The target was a Dabb family protein from Oceanispirochaeta: MIKHVVMWTLKDKTKAEELKKAIDSMKGKISSLTDIECGINYNENADCDLVLISMHKTRQDLDAYQVDPIHKEVGVLIGGSVSSRHAVDFEY

The starting binder was a nanobody (VHH) of 125 residues: EVQLLESGGGLVQPGGSLRLSCAASGRTFSTYIMGWFRQAPGKGREFVATISENSGFTYYGDSVKGRFTISRDNSKNTAYLQMNSLRAEDTAVYYCAAIGNYRPSDNIEEYFDYWGQGTQVTVSS

The two are predicted to dock like this:
Amino acid sequence: MIKHVVMWTLKDKTKAEELKKAIDSMKGKISSLTDIECGINYNENADCDLVLISMHKTRQDLDAYQVDPIHKEVGVLIGGSVSSRHAVDFEY
Amino acid sequence: EVQLLESGGGLVQPGGSLRLSCAASGRTFSTYIMGWFRQAPGKGREFVATISENSGFTYYGDSVKGRFTISRDNSKNTAYLQMNSLRAEDTAVYYCAAIGNYRPSDNIEEYFDYWGQGTQVTVSS
């Protein structure tokens, strides 16, 4: 099993709910995506504003998820909305 | 691979309108997310707009939101940028671009693999 974790800082923090809705909308729509969770940071002293945690059966499934048309659509929205991106992928 | 060719640039007065076209050739156009960027003299390239494969999603840069509309016609392998309420600050070379090999980044320009040659838009009184 693979977890894909991404943390962002937002150009405009007031857009966090919109971005979370877009991320959440992928749940159950992509066969290579086993599950997904998105959190909005509540701690004013934290480094990042938004987190995505996705789960995939294999490394191949994570690769397929990344290029899925639904994911690419959401990814472009995110890419235009963020000022930093940090990611880690790990097996569990 | 896709090849992109912009057209429709020109000289226009402030407050005027212009429609840019981006003709695509090569691989199936409907599989690409399309976008527009612009570059004013002496400036870096600025994101303008993007549209999904099926037109279900559009996203605009803050400086053009509400004035510009991106669209596409997959039957004609063409993307469009309708530019309304043009201002002097909109003067730039406009580039059509496409996402082929999606790679997440914190810079939206890095998402786009294929680029046209550009078309000049000049807004002056």

The site ran along a helical stretch of the target, including Lys72, Glu73, Val76 and Leu77, and onto a strand carrying Ser84 and Arg85. Residues are numbered sequentially along each chain, without an antibody numbering scheme. All structures and effects on binding here came from computational prediction, not laboratory tests. Each step changed the template, meaning the best binder up to that point, and was compared with it.

Step 1 made P104Q and D106S in CDR3, where Pro104 had rested on target Arg85 and Asp106 on target Ser84. Predicted binding under these changes was impaired, and the template stayed. The variant could not be placed confidently on the target, so neither new contacts nor individual blame could be assigned.

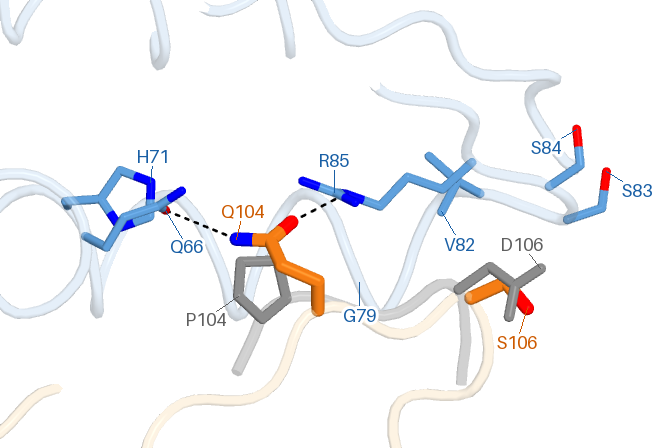
P104Q and D106S near target Ser84 and Arg85, with old side chains gray, new ones orange and target residues blue. Throughout, dashed lines are the polar contacts of just the one model drawn; only those that persist from model to model count as bonds in the text.

Step 2 combined I33L in CDR1 with S105G, Y111A and F112Y in CDR3. Ile33 had packed against target Lys72, Ser105 had grazed Gly79 and Arg85, and Phe112 had lacked a steady partner. Tyr111 had lain on target Val76 and Gly79 and hydrogen-bonded to the Gly75 backbone. The computed verdict was a loss, and the set was dropped. No reliable pose emerged to show which change mattered.

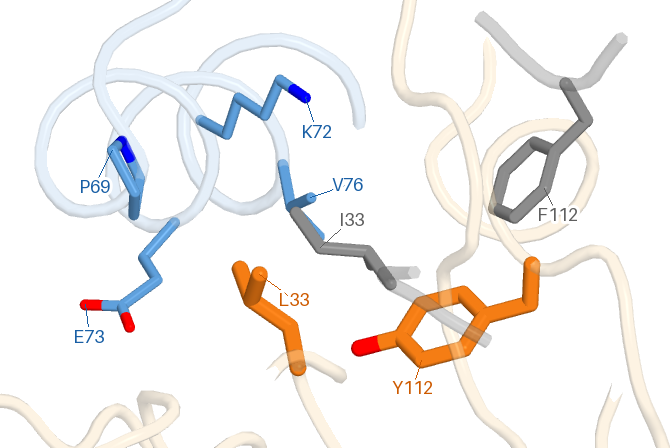
I33L and F112Y with target Pro69, Lys72, Glu73 and Val76.

Step 3 paired F57W in CDR2 with S105G. Phe57 had lain against target Glu73 and Leu77, while Ser105 had only brushed the target. The variant was predicted to bind more avidly, and it became the template. Trp57 covered target Glu73 and Val76. Binder Asp106 and Ile108 gained hydrogen bonds to the backbones of target Arg85 and Gly79, respectively, although Tyr59 lost its bond to Gly80 and Ser52 its packing on Glu73. The broader ring may have suited the helix, or glycine may have let CDR3 settle; the two were not separated.

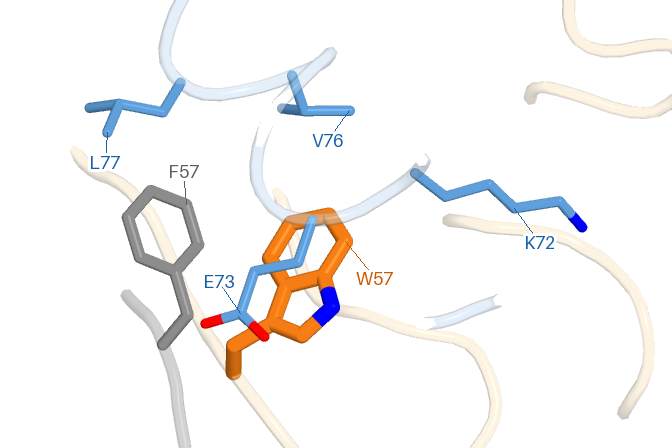
F57W beside target Lys72, Glu73, Val76 and Leu77.

Step 4 made W57Y, Y102N, D106Y and Y111T. Trp57, Asp106 and Tyr111 held the contacts just described, and Tyr102 in CDR3 lay on target His71 and Lys72. For predicted binding, the combination was very harmful, and it was discarded. Its placement was uncertain, plausibly because four contacting side chains had been replaced at once.

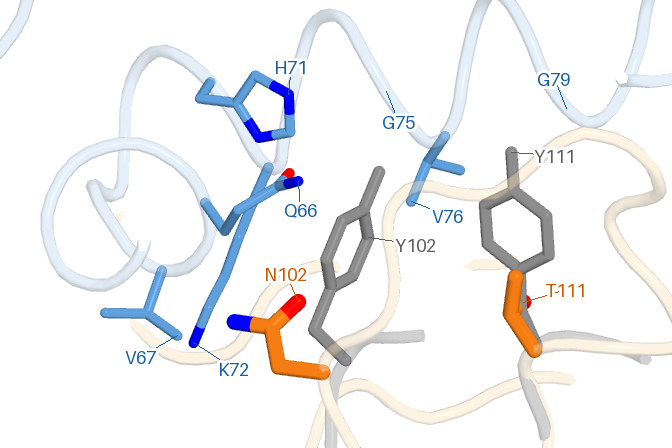
Y102N and Y111T, overlaid on the template's pose, near target His71, Lys72, Gly75 and Val76.

Step 5 made Y59H in CDR2, where tyrosine had packed against target Leu77 and Gly80. On this prediction, the change would make binding stronger, and it was kept. His59 hydrogen-bonded to the backbone of target Glu73 and touched Val76 and Leu77, while binder Ile108 also reached Val76. The smaller polar ring may have fitted the helix more closely in this template.

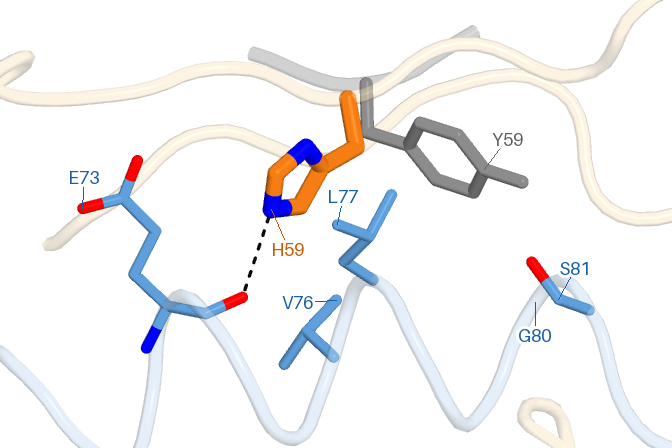
Y59H beside target Glu73, Val76, Leu77 and Gly80.

Step 6 combined I33L with I99L, N101R and P104G in CDR3. Ile33 had touched target Lys72, Ile99 had skimmed Val76, Pro104 had leaned on Arg85, and Asn101 had made no lasting contact. Swapping these in was expected to leave a stronger binder, and all four entered the template. Leu33 spread across target Lys72, Glu73 and Val76, and Leu99 met Lys72. Arg101 formed a salt bridge with target Asp63 and lay along Gln66 and Val67, while Gly104 scarcely reached Arg85. The backbone of binder Thr31 gained a hydrogen bond to target Lys72, but His59 lost its bond to Glu73 and its contact with Val76. Fuller helix coverage and the new charge pair probably helped, though no single change could be credited.

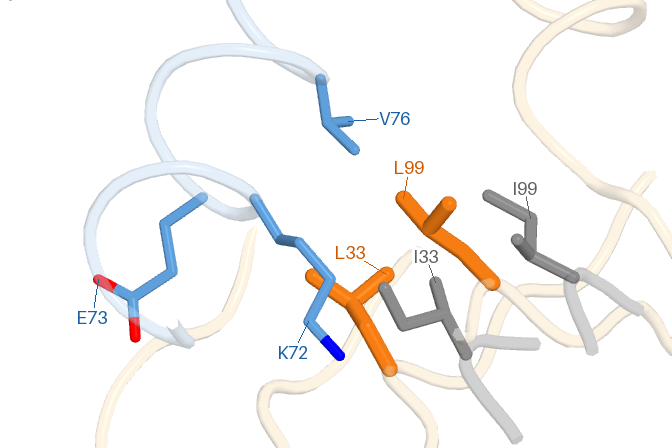
I33L and I99L against target Lys72, Glu73 and Val76.

Step 7 made H59Y, restoring the original residue where histidine now touched only target Leu77. Predicted binding was preserved, and the template kept His59. Tyrosine made the same contact, suggesting that histidine's earlier advantage had depended on interactions that were now gone.

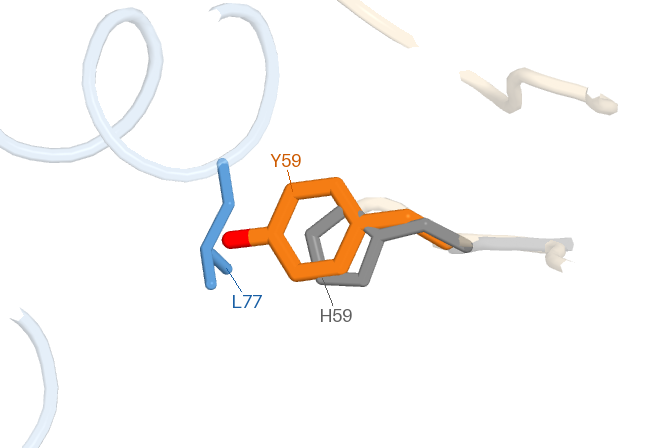
H59Y beside target Leu77.

Step 8 made F112Y alone, at a phenylalanine that had come to rest on target Val76. The computed verdict was neutral, and Phe112 stayed. Tyrosine touched Val76 only lightly, so neither close packing here nor the added hydroxyl seemed to matter much.

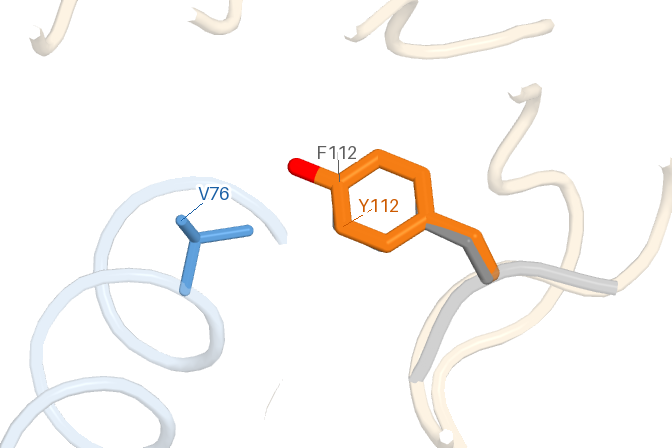
F112Y beside target Val76.

Step 9 paired T31N in CDR1 with Y102R. Thr31 had bonded through its backbone to target Lys72. Tyr102 had packed against target Gln66, His71 and Gly75, with a backbone-to-backbone hydrogen bond to Gln66. The variant was predicted to bind far less avidly and was rejected. It had no trustworthy pose. Trading an aromatic ring for a positive charge near target Lys72 was a plausible cause, but was not isolated.

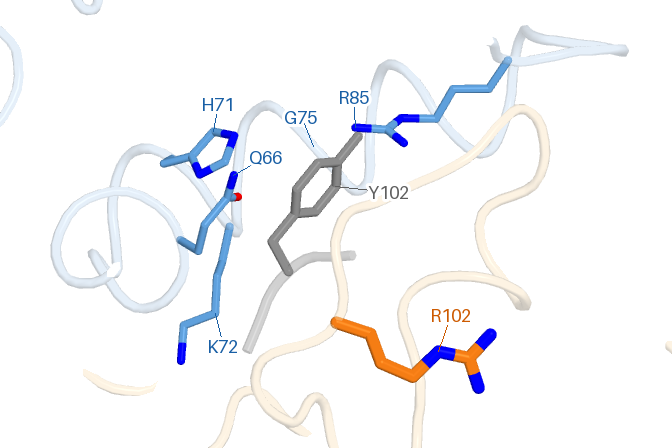
Y102R, overlaid on the template's pose, with target Gln66, His71, Lys72, Gly75 and Arg85.

Step 10 made L33F and G104A. Leu33 had spanned target Lys72, Glu73 and Val76, and Gly104 had grazed Arg85. For predicted binding, the pair was harmful, and the template stood. Phe33 reached target Pro69 but left Val76, while Ala104 still only grazed Arg85. Binder Arg101 lost its packing on target Gln66, and Tyr102 its backbone bond there. Either added bulk could have nudged CDR3 out of place.

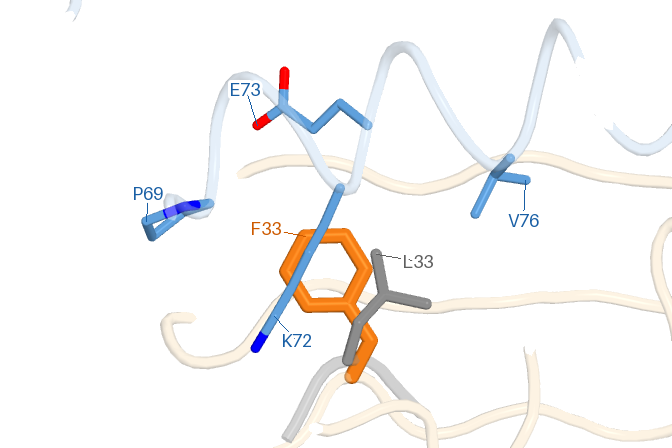
L33F against target Pro69, Lys72, Glu73 and Val76.

Step 11 made E53D in CDR2, where glutamate had touched target Pro69 and formed a salt bridge with Lys72. On this prediction, binding would be little different, so Glu53 remained. Aspartate kept the bridge but lost Pro69. Binder Ser52 and Ser55 gained hydrogen bonds to target Glu73, while Leu33 and Trp57 lost some packing. The charge apparently mattered more than side-chain length.

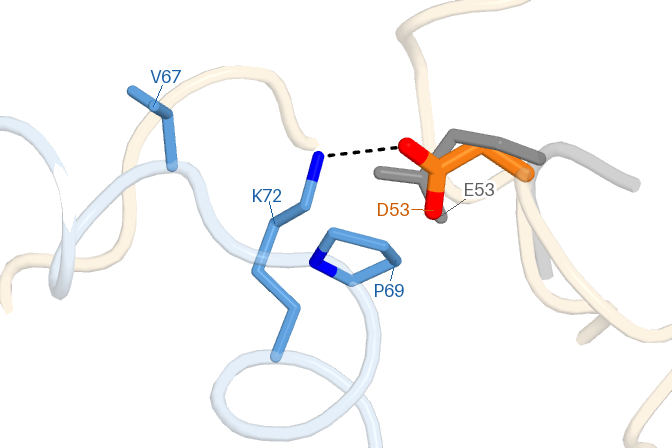
E53D near target Val67, Pro69 and Lys72.

Step 12 combined R101M with F112Y. Arg101 had bridged to target Asp63 and lain along Gln66 and Val67, and Phe112 had touched Val76. Swapping in the pair was expected to leave a weaker binder, and it was set aside. Met101 kept the packing but could not form the salt bridge, and Tyr112 again skimmed Val76. Because F112Y alone had been neutral, the missing charge was the likely cause.

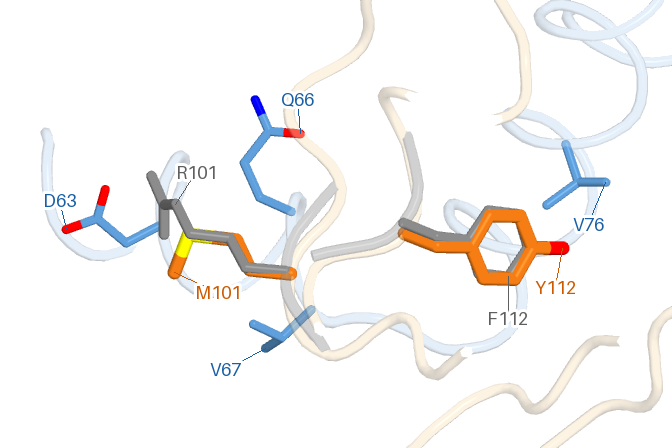
R101M and F112Y with target Asp63, Gln66, Val67 and Val76.

Step 13 made G104D, at the glycine lying just within reach of target Arg85. Predicted binding was impaired, and Gly104 stayed. Aspartate packed against Arg85 and formed a salt bridge with it. However, binder Arg103 and Asp106 both lost their hydrogen bonds to that residue, and Asp106 left target Ser84. The new bridge seemed to cost more in neighboring contacts than it returned.

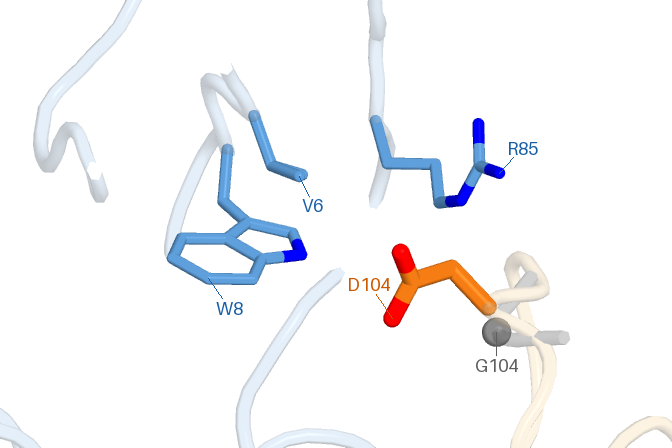
G104D near target Val6, Trp8 and Arg85.

Step 14 made T31Q, where threonine had engaged target Lys72 through its backbone. The computed verdict was neutral, and Thr31 was retained. Glutamine kept the same hydrogen bond, which presumably depended little on the side chain.

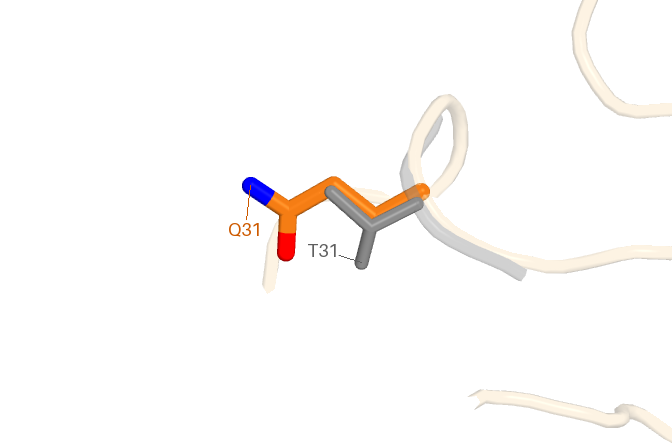
T31Q, with no target residue near enough to be drawn.

Step 15 paired G104S with D106N. Gly104 had brushed target Arg85, while Asp106 had touched Ser84 and bonded to the Arg85 backbone. The variant was predicted to bind less avidly and was not kept. Ser104 packed and hydrogen-bonded against target Arg85, but binder Arg103 lost its backbone bond there. Asn106 kept its hydrogen bond and lost Ser84. As in step 13, a side chain at 104 may have disturbed the loop, though D106N could have contributed.

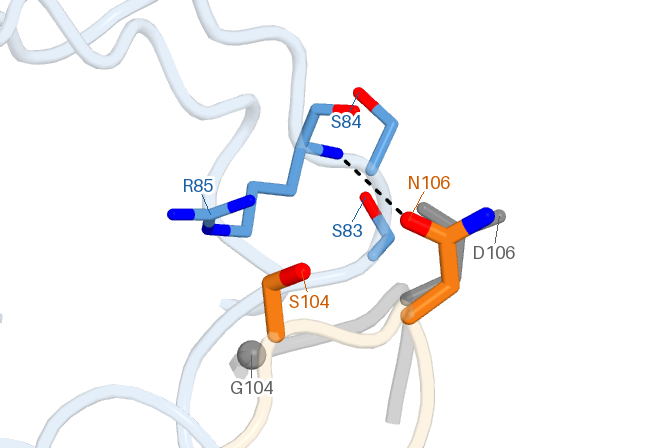
G104S and D106N beside target Ser83, Ser84 and Arg85.

Step 16 made L33S, D106M, I108L and Y111K. Leu33 had covered target Lys72, Glu73 and Val76, and Asp106 had held Ser84 and Arg85. Ile108 had lain on target Gly79 and Gly80, and Tyr111 on Gly75 and Gly79. For predicted binding, the set was very harmful, and the template was unchanged. No dependable pose was found, perhaps because the helix and strand contacts had been disturbed together.

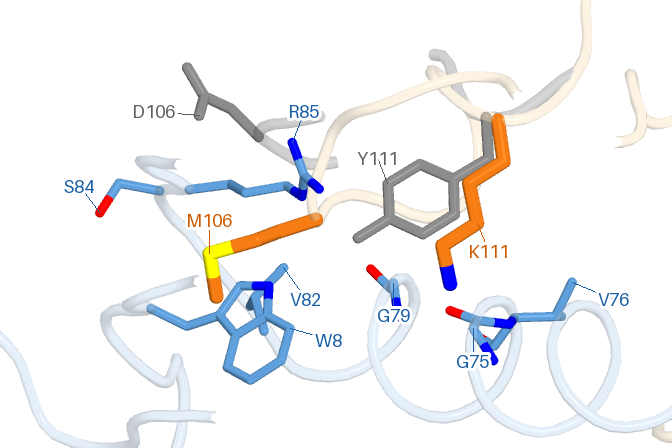
D106M and Y111K, overlaid on the template's pose, near target Gly75, Gly79, Ser84 and Arg85.

Step 17 made Y111V alone, replacing the ring that lay over target Gly75 and Gly79. On this prediction, the change would make binding much stronger, and it was adopted. Val111 only grazed target Gly75, Val76 and Gly79, and binder Tyr102 lost its packing on Gln66, so the contacts did not explain the gain. Relief of crowding was one possibility. Alanine, threonine and lysine had appeared here only alongside other changes, leaving their own effects unknown.

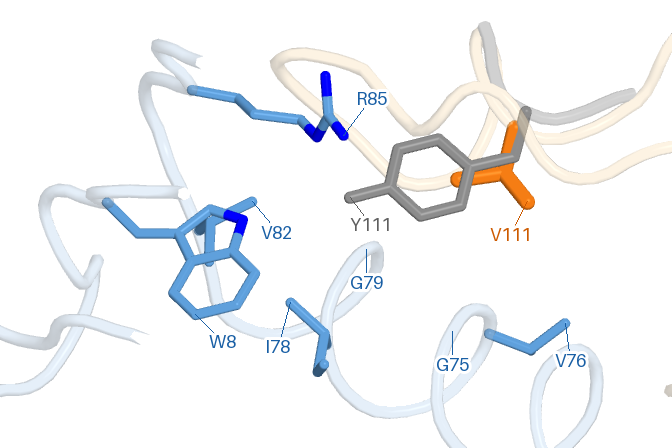
Y111V near target Gly75, Val76, Ile78 and Gly79.

Step 18 made F112Y on the new template, where Phe112 still rested on target Val76. Swapping in tyrosine was expected to leave an about equally good binder, so Phe112 stayed. The contact with Val76 again became slight, at no evident cost.

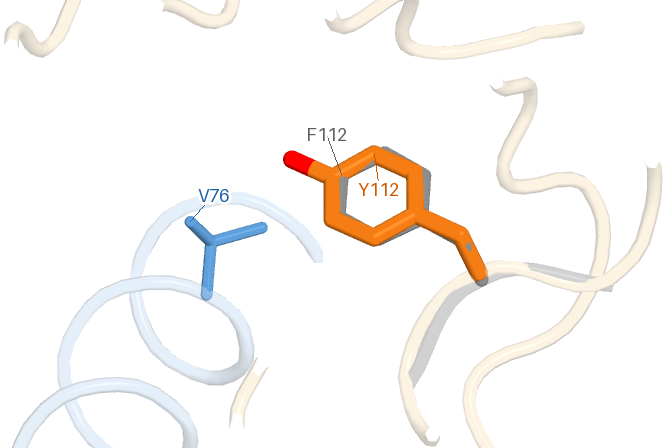
F112Y next to target Val76.

The best design was the template from step 17, carrying I33L, F57W, Y59H, I99L, N101R, P104G, S105G and Y111V. It had a confidently modelled interface and was predicted to bind far better than the start: EVQLLESGGGLVQPGGSLRLSCAASGRTFSTYLMGWFRQAPGKGREFVATISENSGWTHYGDSVKGRFTISRDNSKNTAYLQMNSLRAEDTAVYYCAALGRYRGGDNIEEVFDYWGQGTQVTVSS

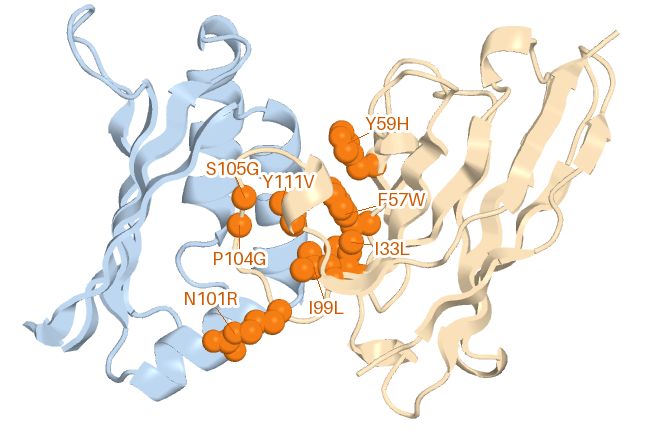
The final complex, with the target pale blue, the binder pale orange and side chains that differ from the start as orange spheres.

The predictions favored nonpolar and aromatic cover along the target's helix. Binder Leu33 and Leu99 lay on target Lys72, Trp57 on Glu73, Val76 and Leu77, Tyr102 on His71 and Gly75, and Ile108 on Val76, Gly79 and Gly80. Several of these were never varied alone. Two charge pairs accompanied the packing: an acid of either length at binder position 53 for target Lys72, and arginine at 101 for target Asp63. At the strand, the predictions favored glycine at 104, with binder Arg103 and Asp106 hydrogen-bonded to target Arg85. Valine was strongly preferred to tyrosine at 111, whereas binder positions 31, 59 and 112 eventually tolerated the alternatives tried singly.

The predictions argued against removing the charge at 101, replacing Gly104 to reach target Arg85, and combinations that gave up the ring at 102. They also argued against judging a change by its own contacts, since a new salt bridge at 104 came with weaker predicted binding and a lighter touch at 111 with much stronger.